Q: What surface does this binder cover? The target is a MarR family DNA-binding transcriptional regulator from Chelatococcaceae.

Target sequence: MSTDGVTDGVADGDEPKLNLQSYLPYRMAVLSEVVAQGLARQHLNRFHIAIPEWRVLATLGAFSPLTAKAIGQHSRMHKTKVSRAVTALEARSLLRSEVSPHDRREINLWLSEEGQELYRQIVPLAHAYQAEIVAGIDPQDLETMTRTMEIIFQRADA

Starting minibinder: QALTEEEVMEELRELVEEVGPKLRRNGGESIREAFMEMAEDELDNLDPSDANAVDSAFSIFEAFL

Here is the predicted structure of the unmutated complex.
Amino acid sequence: MSTDGVTDGVADGDEPKLNLQSYLPYRMAVLSEVVAQGLARQHLNRFHIAIPEWRVLATLGAFSPLTAKAIGQHSRMHKTKVSRAVTALEARSLLRSEVSPHDRREINLWLSEEGQELYRQIVPLAHAYQAEIVAGIDPQDLETMTRTMEIIFQRADA
Amino acid sequence: QALTEEEVMEELRELVEEVGPKLRRNGGESIREAFMEMAEDELDNLDPSDANAVDSAFSIFEAFL
């Protein structure tokens, strides 16, 4: 509603307090979480797949084989989230594994036959969800948003 | 080897401890206090067996790094 968030934390000499609702890194994290929770509610939950598990499945769907470390690097996921997701997927036989020929302490991971089938079922639902969340938005606004996000990404990744 | 719920909570607390001092250095004590208040509330209400809630907590805290 209001565009006045810029004036809340800095003006007038009072002790400033961070308004997290206007702090860009926090806003982006919350937006990402809200979007991901929508995917989970509409589609992932009925497959009994949590968000981090879906991210692991999707990463392996694109880049098999990977070690758990490489999954974290590709997906930019915290190592704890990767470890828990891999364990959950293994318990459901959705992954298969083999000791890495390059480092015997490391395990290469693939989607199992069951994991591949699950990935194949969820992919079109994820695409449909994306289409749903942007439906009705002016295409120019989406293009501007994408460009601005890329600029911010490059500045943060530097 | 699977991380226990207690190990997950310890990892989250360590992340909070990494963020707090960085925020103070970069934005002052008020910013650190706001973060710590939000983080404490998040951790107090977190169910570590809920993979989506854990994912959310990591993502939110990491945004401040």

A: It covers a mostly helical surface, running from the target's nonpolar L18, L20, Y23 and Y26, past acidic E33, to basic R55, K81 and R84. All structures and binding effects here are computed, so they may be mistaken.

Q: Is pairing E11D with F58L in the binder predicted to gain affinity?

A: No, predicted affinity falls. In helix 1, E11 only grazes the target, while F58 in helix 3 rests against target H78, T80 and K81. Shortening both may loosen that fit, but the variant has no reliable pose, and neither substitution can be blamed alone.

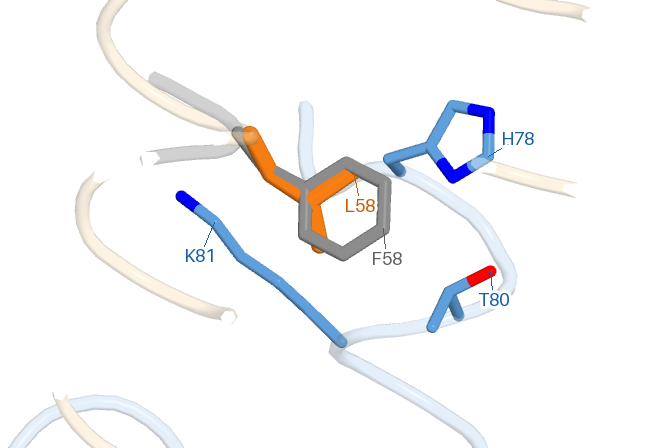
Binder F58L beside target H78, T80 and K81, with the old side chain gray, the new one orange and target residues blue. Here and below, any dashes link polar atoms that lie close in one sampled model; the text counts only contacts that most of the models share.

Q: Would M38D be expected to hurt the binder's grip?

A: Yes, it should weaken binding. M38 in helix 2 lies against target L20, and a short, charged aspartate probably makes a poor partner for leucine. The variant's placement is uncertain.

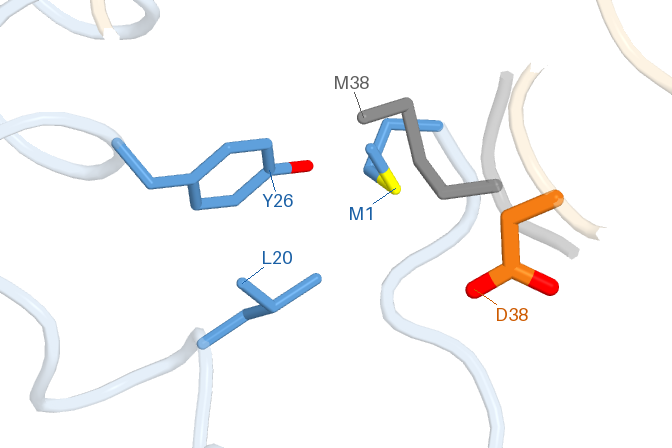
Binder M38D with target M1, L20 and Y26.

Q: True or false: M38Y with I60F would favor binding in the model.

A: False; the pair would disfavor it. Binder M38 meets target L20, and I60 in helix 3 meets target Y26. Rigid rings may fit these spots badly, though no dependable pose emerges and their effects cannot be separated.

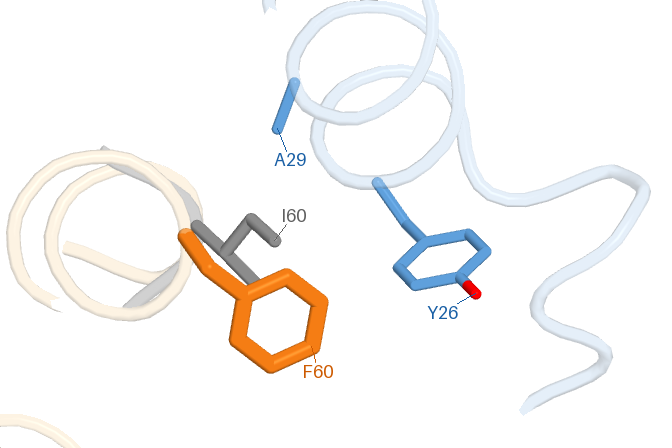
Binder I60F with target Y26 and A29.

Q: Is predicted binding gained or reduced with D55A?

A: Reduced. D55 in helix 3 sits against target P52 and forms salt bridges with R55 and K81. Losing those bridges likely outweighs any relief from the like charge of nearby target E33, although the variant's pose is unresolved.

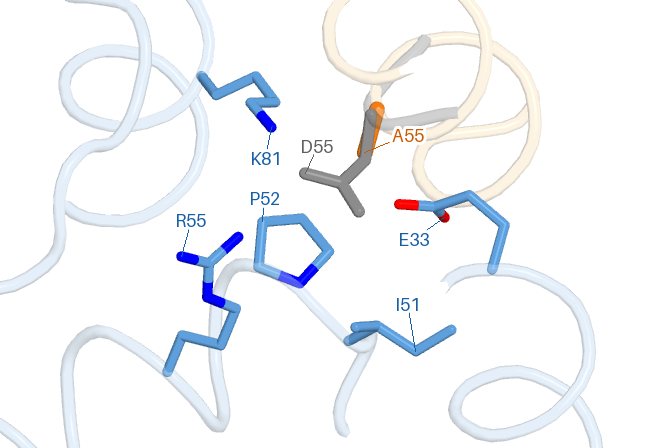
Binder D55A with target E33, I51, P52, R55 and K81.

Q: Does A2T raise the computed affinity?

A: No, it is about unchanged. A2, at the beginning of helix 1, touches target T87. Without a trustworthy pose, what threonine does there is unclear. The starting sequence remains the working design.

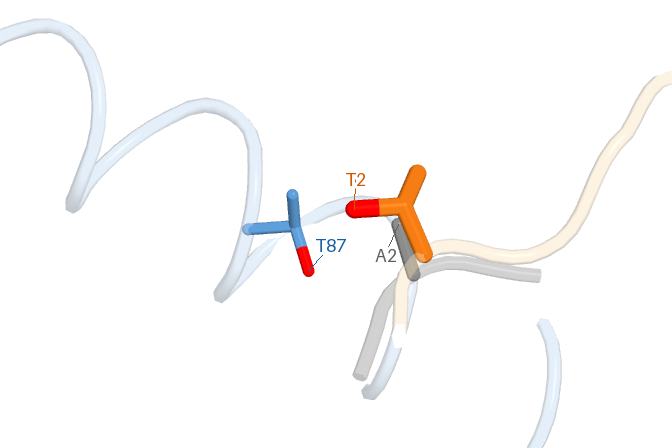
Binder A2T with target T87.

Q: Would T4D together with S56A hurt the modelled grip?

A: No, they would improve it, and both enter the working design. In helix 1, T4 has no steady partner, whereas D4 forms a salt bridge with target R84. In helix 3, A56 lies against target E33 as serine did, while elsewhere binder L3 loses target T80. The new bridge is a plausible cause, but alanine's helix preference could also help.

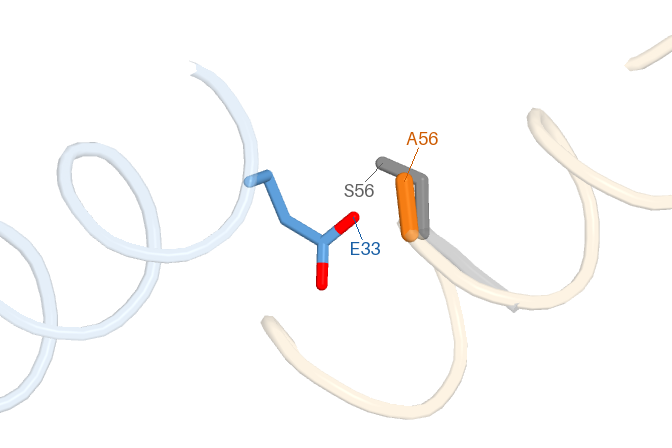
Binder S56A with target E33.

Q: True or false: relative to the working design, I31L is predicted to favor binding.

A: True, and it is kept. Both side chains nestle from helix 2 against target L18 and Y23, so the contacts do not explain the gain. Leucine may fit more comfortably or support the helix better.

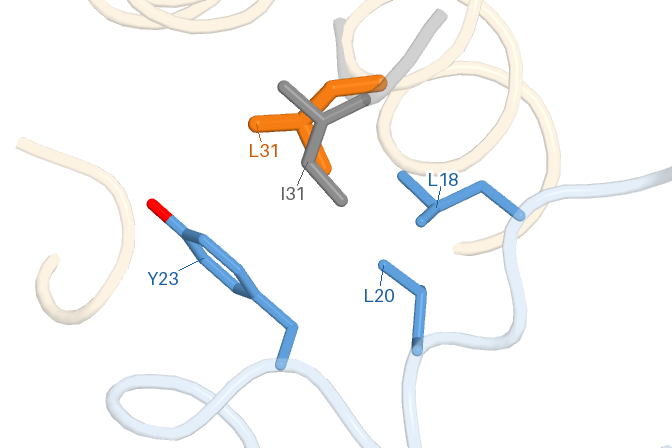
Binder I31L with target L18, L20 and Y23.

Q: Is computed binding gained or reduced with N52W?

A: Sharply reduced. N52 in helix 3 tucks against target A50 and I51 and hydrogen bonds to the I51 backbone. Tryptophan probably sacrifices that bond and crowds the site, but the variant cannot be placed with confidence.

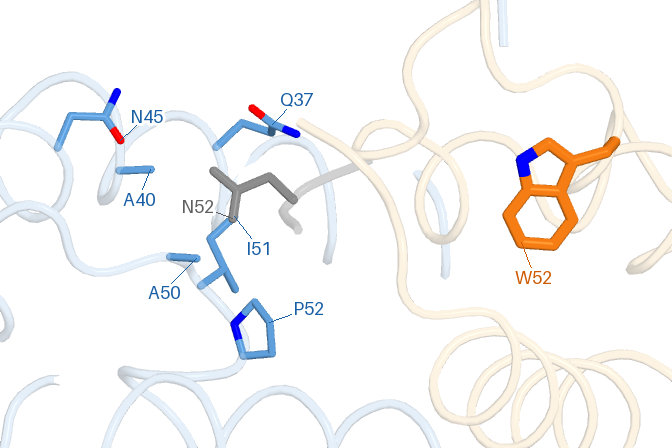
Binder N52W, laid onto the earlier design's pose, with target Q37, A40, N45, A50, I51 and P52.

Q: Is E37I a gain-of-affinity substitution in the predictions?

A: No, affinity stays about level. E37 in helix 2 only brushes target K17, and isoleucine finds no lasting partner, so little seems to be at stake.

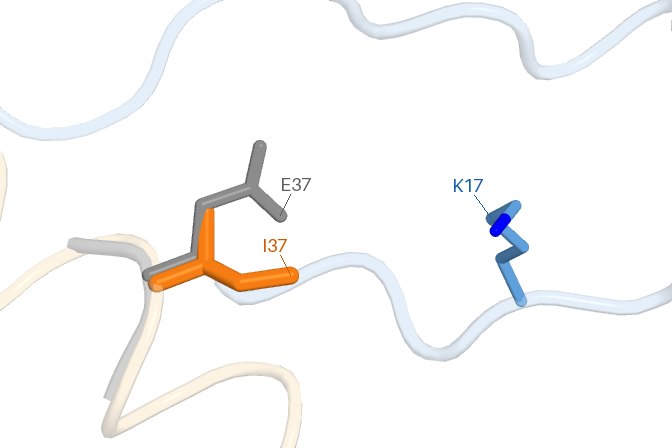
Binder E37I with target K17.

Q: Would L31E be expected to hurt the grip?

A: Yes, it should weaken binding severely. Glutamate still meets target L18 but loses Y23, and binder A34 comes away from target L20. Binder S30 gains hydrogen bonds to target E15 and the P16 backbone, and binder F64 reaches L18. These apparently cannot offset putting a charge in a nonpolar patch.

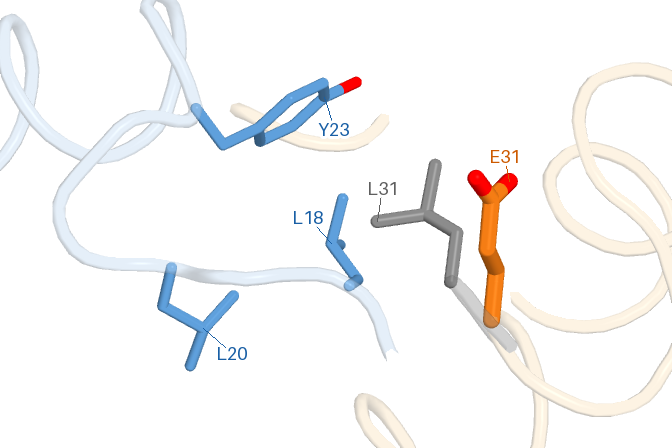
Binder L31E with target L18, L20 and Y23.

Q: True or false: S59D would favor binding in the model.

A: True, so it joins the working design. Serine in helix 3 hydrogen bonds to target K81, while aspartate forms salt bridges with both K81 and R55. A second acid beside binder D55 seems to suit this basic patch.

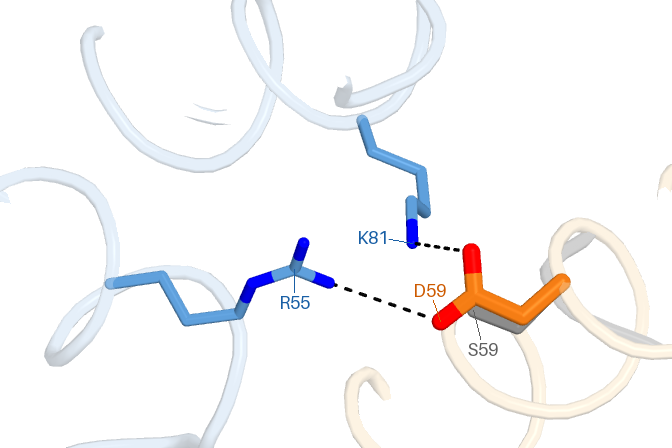
Binder S59D with target R55 and K81.

Q: Is predicted binding gained or reduced with M38R plus D59S?

A: Greatly reduced. Restoring serine trades both of binder D59's salt bridges for hydrogen bonds to target E33 and K81 and packing against E33. Binder M38 lies against target L20 and Y26; arginine keeps L20 and hydrogen bonds to Y26, but brings charge to a nonpolar surface. Undoing S59D presumably costs something, and arginine may add to the loss.

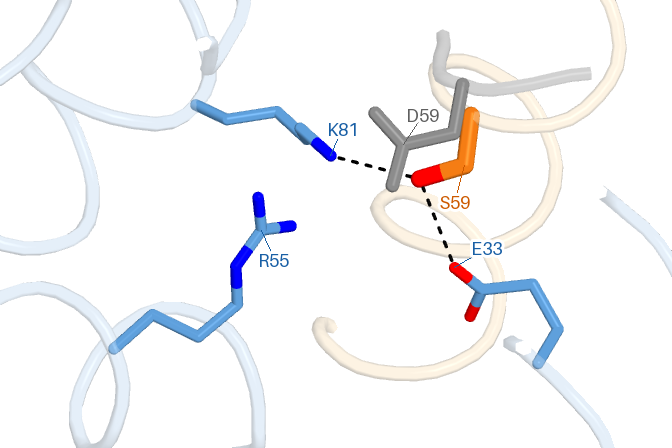
Binder D59S with target E33, R55 and K81.

Q: Does L3Y raise the computed affinity?

A: No, it stays much the same. Neither leucine nor tyrosine at this helix 1 position holds a steady contact with the target, so the ring appears to have nothing to work with.

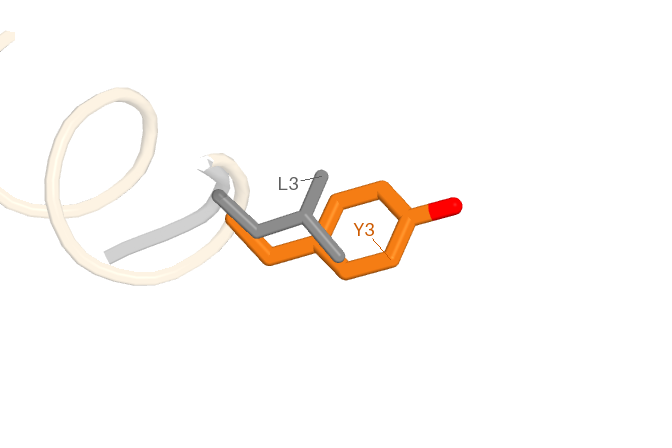
Binder L3Y, with no target residue near enough to draw.

Q: Would S30G hurt the modelled grip?

A: No, binding should hold about steady. S30 in helix 2 now hydrogen bonds to the backbone of target L18, which glycine merely skims. That bond seems dispensable, though serine stays in the working design.

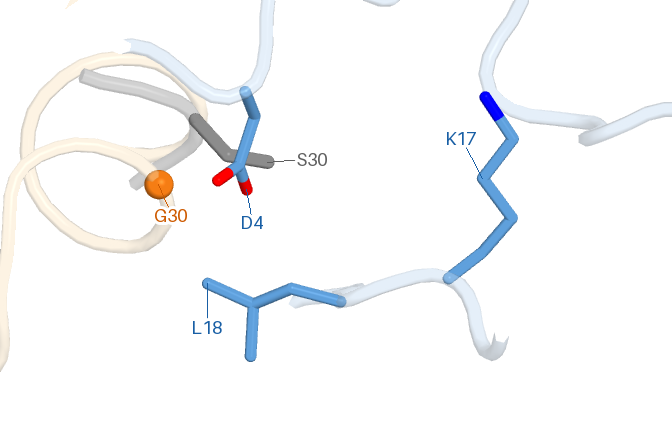
Binder S30G with target residues D4, K17 and L18.

Q: True or false: L31A is predicted to favor binding.

A: False; it would strongly disfavor it. Alanine hardly reaches target L18 and loses Y23. Binder S30 also loses its bond to L18, and A34 its contact with target L20. Together with L31E, this suggests the position needs nonpolar bulk to seat helix 2.

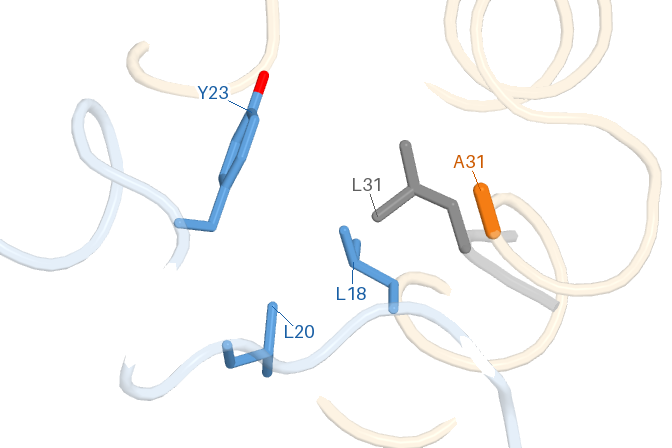
Binder L31A with target L18, L20 and Y23.

Q: Is computed binding gained or reduced with E42R?

A: Gained, and the substitution is kept. Glutamate in helix 2 has no steady target contact, but arginine forms a salt bridge with target E33, and binder I60 picks up target A29. Reversing the charge likely turns a nearby acid into a partner.

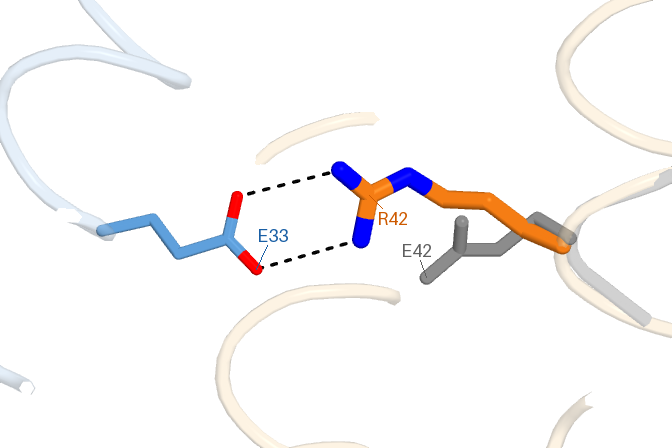
Binder E42R with target E33.

Q: Which design comes out best overall?

A: The one carrying T4D, I31L, E42R, S56A and S59D. Its predicted binding is far better than the starting design's, and its interface is modelled with confidence.

Final sequence: QALDEEEVMEELRELVEEVGPKLRRNGGESLREAFMEMAEDRLDNLDPSDANAVDAAFDIFEAFL

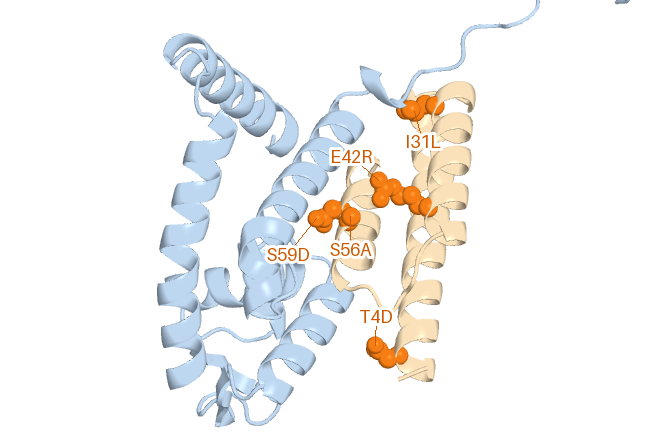
The whole final complex, with the target pale blue, the binder pale orange and side chains that differ from the start as orange spheres.

Q: What does this target want from a binder?

A: The predictions favor nonpolar side chains over the target's L18, L20, Y23 and Y26: leucine at binder position 31 and methionine at 38, alongside I60 and F64. They also favor matched charges, with aspartates at binder 55 and 59 facing target R55 and K81, arginine at 42 facing target E33, and possibly aspartate at 4 facing target R84. Binder N52 supplies a compact hydrogen-bonding group for the target's I51 backbone, and F58 covers target H78, T80 and K81, though its own contribution is not isolated.

The predictions argue against acids at binder 31 or 38, a tiny side chain at 31, a bulky ring at 52, and removing the negative charge at 55 or 59. The substitutions tried at 2, 3, 30 and 37 make little computed difference.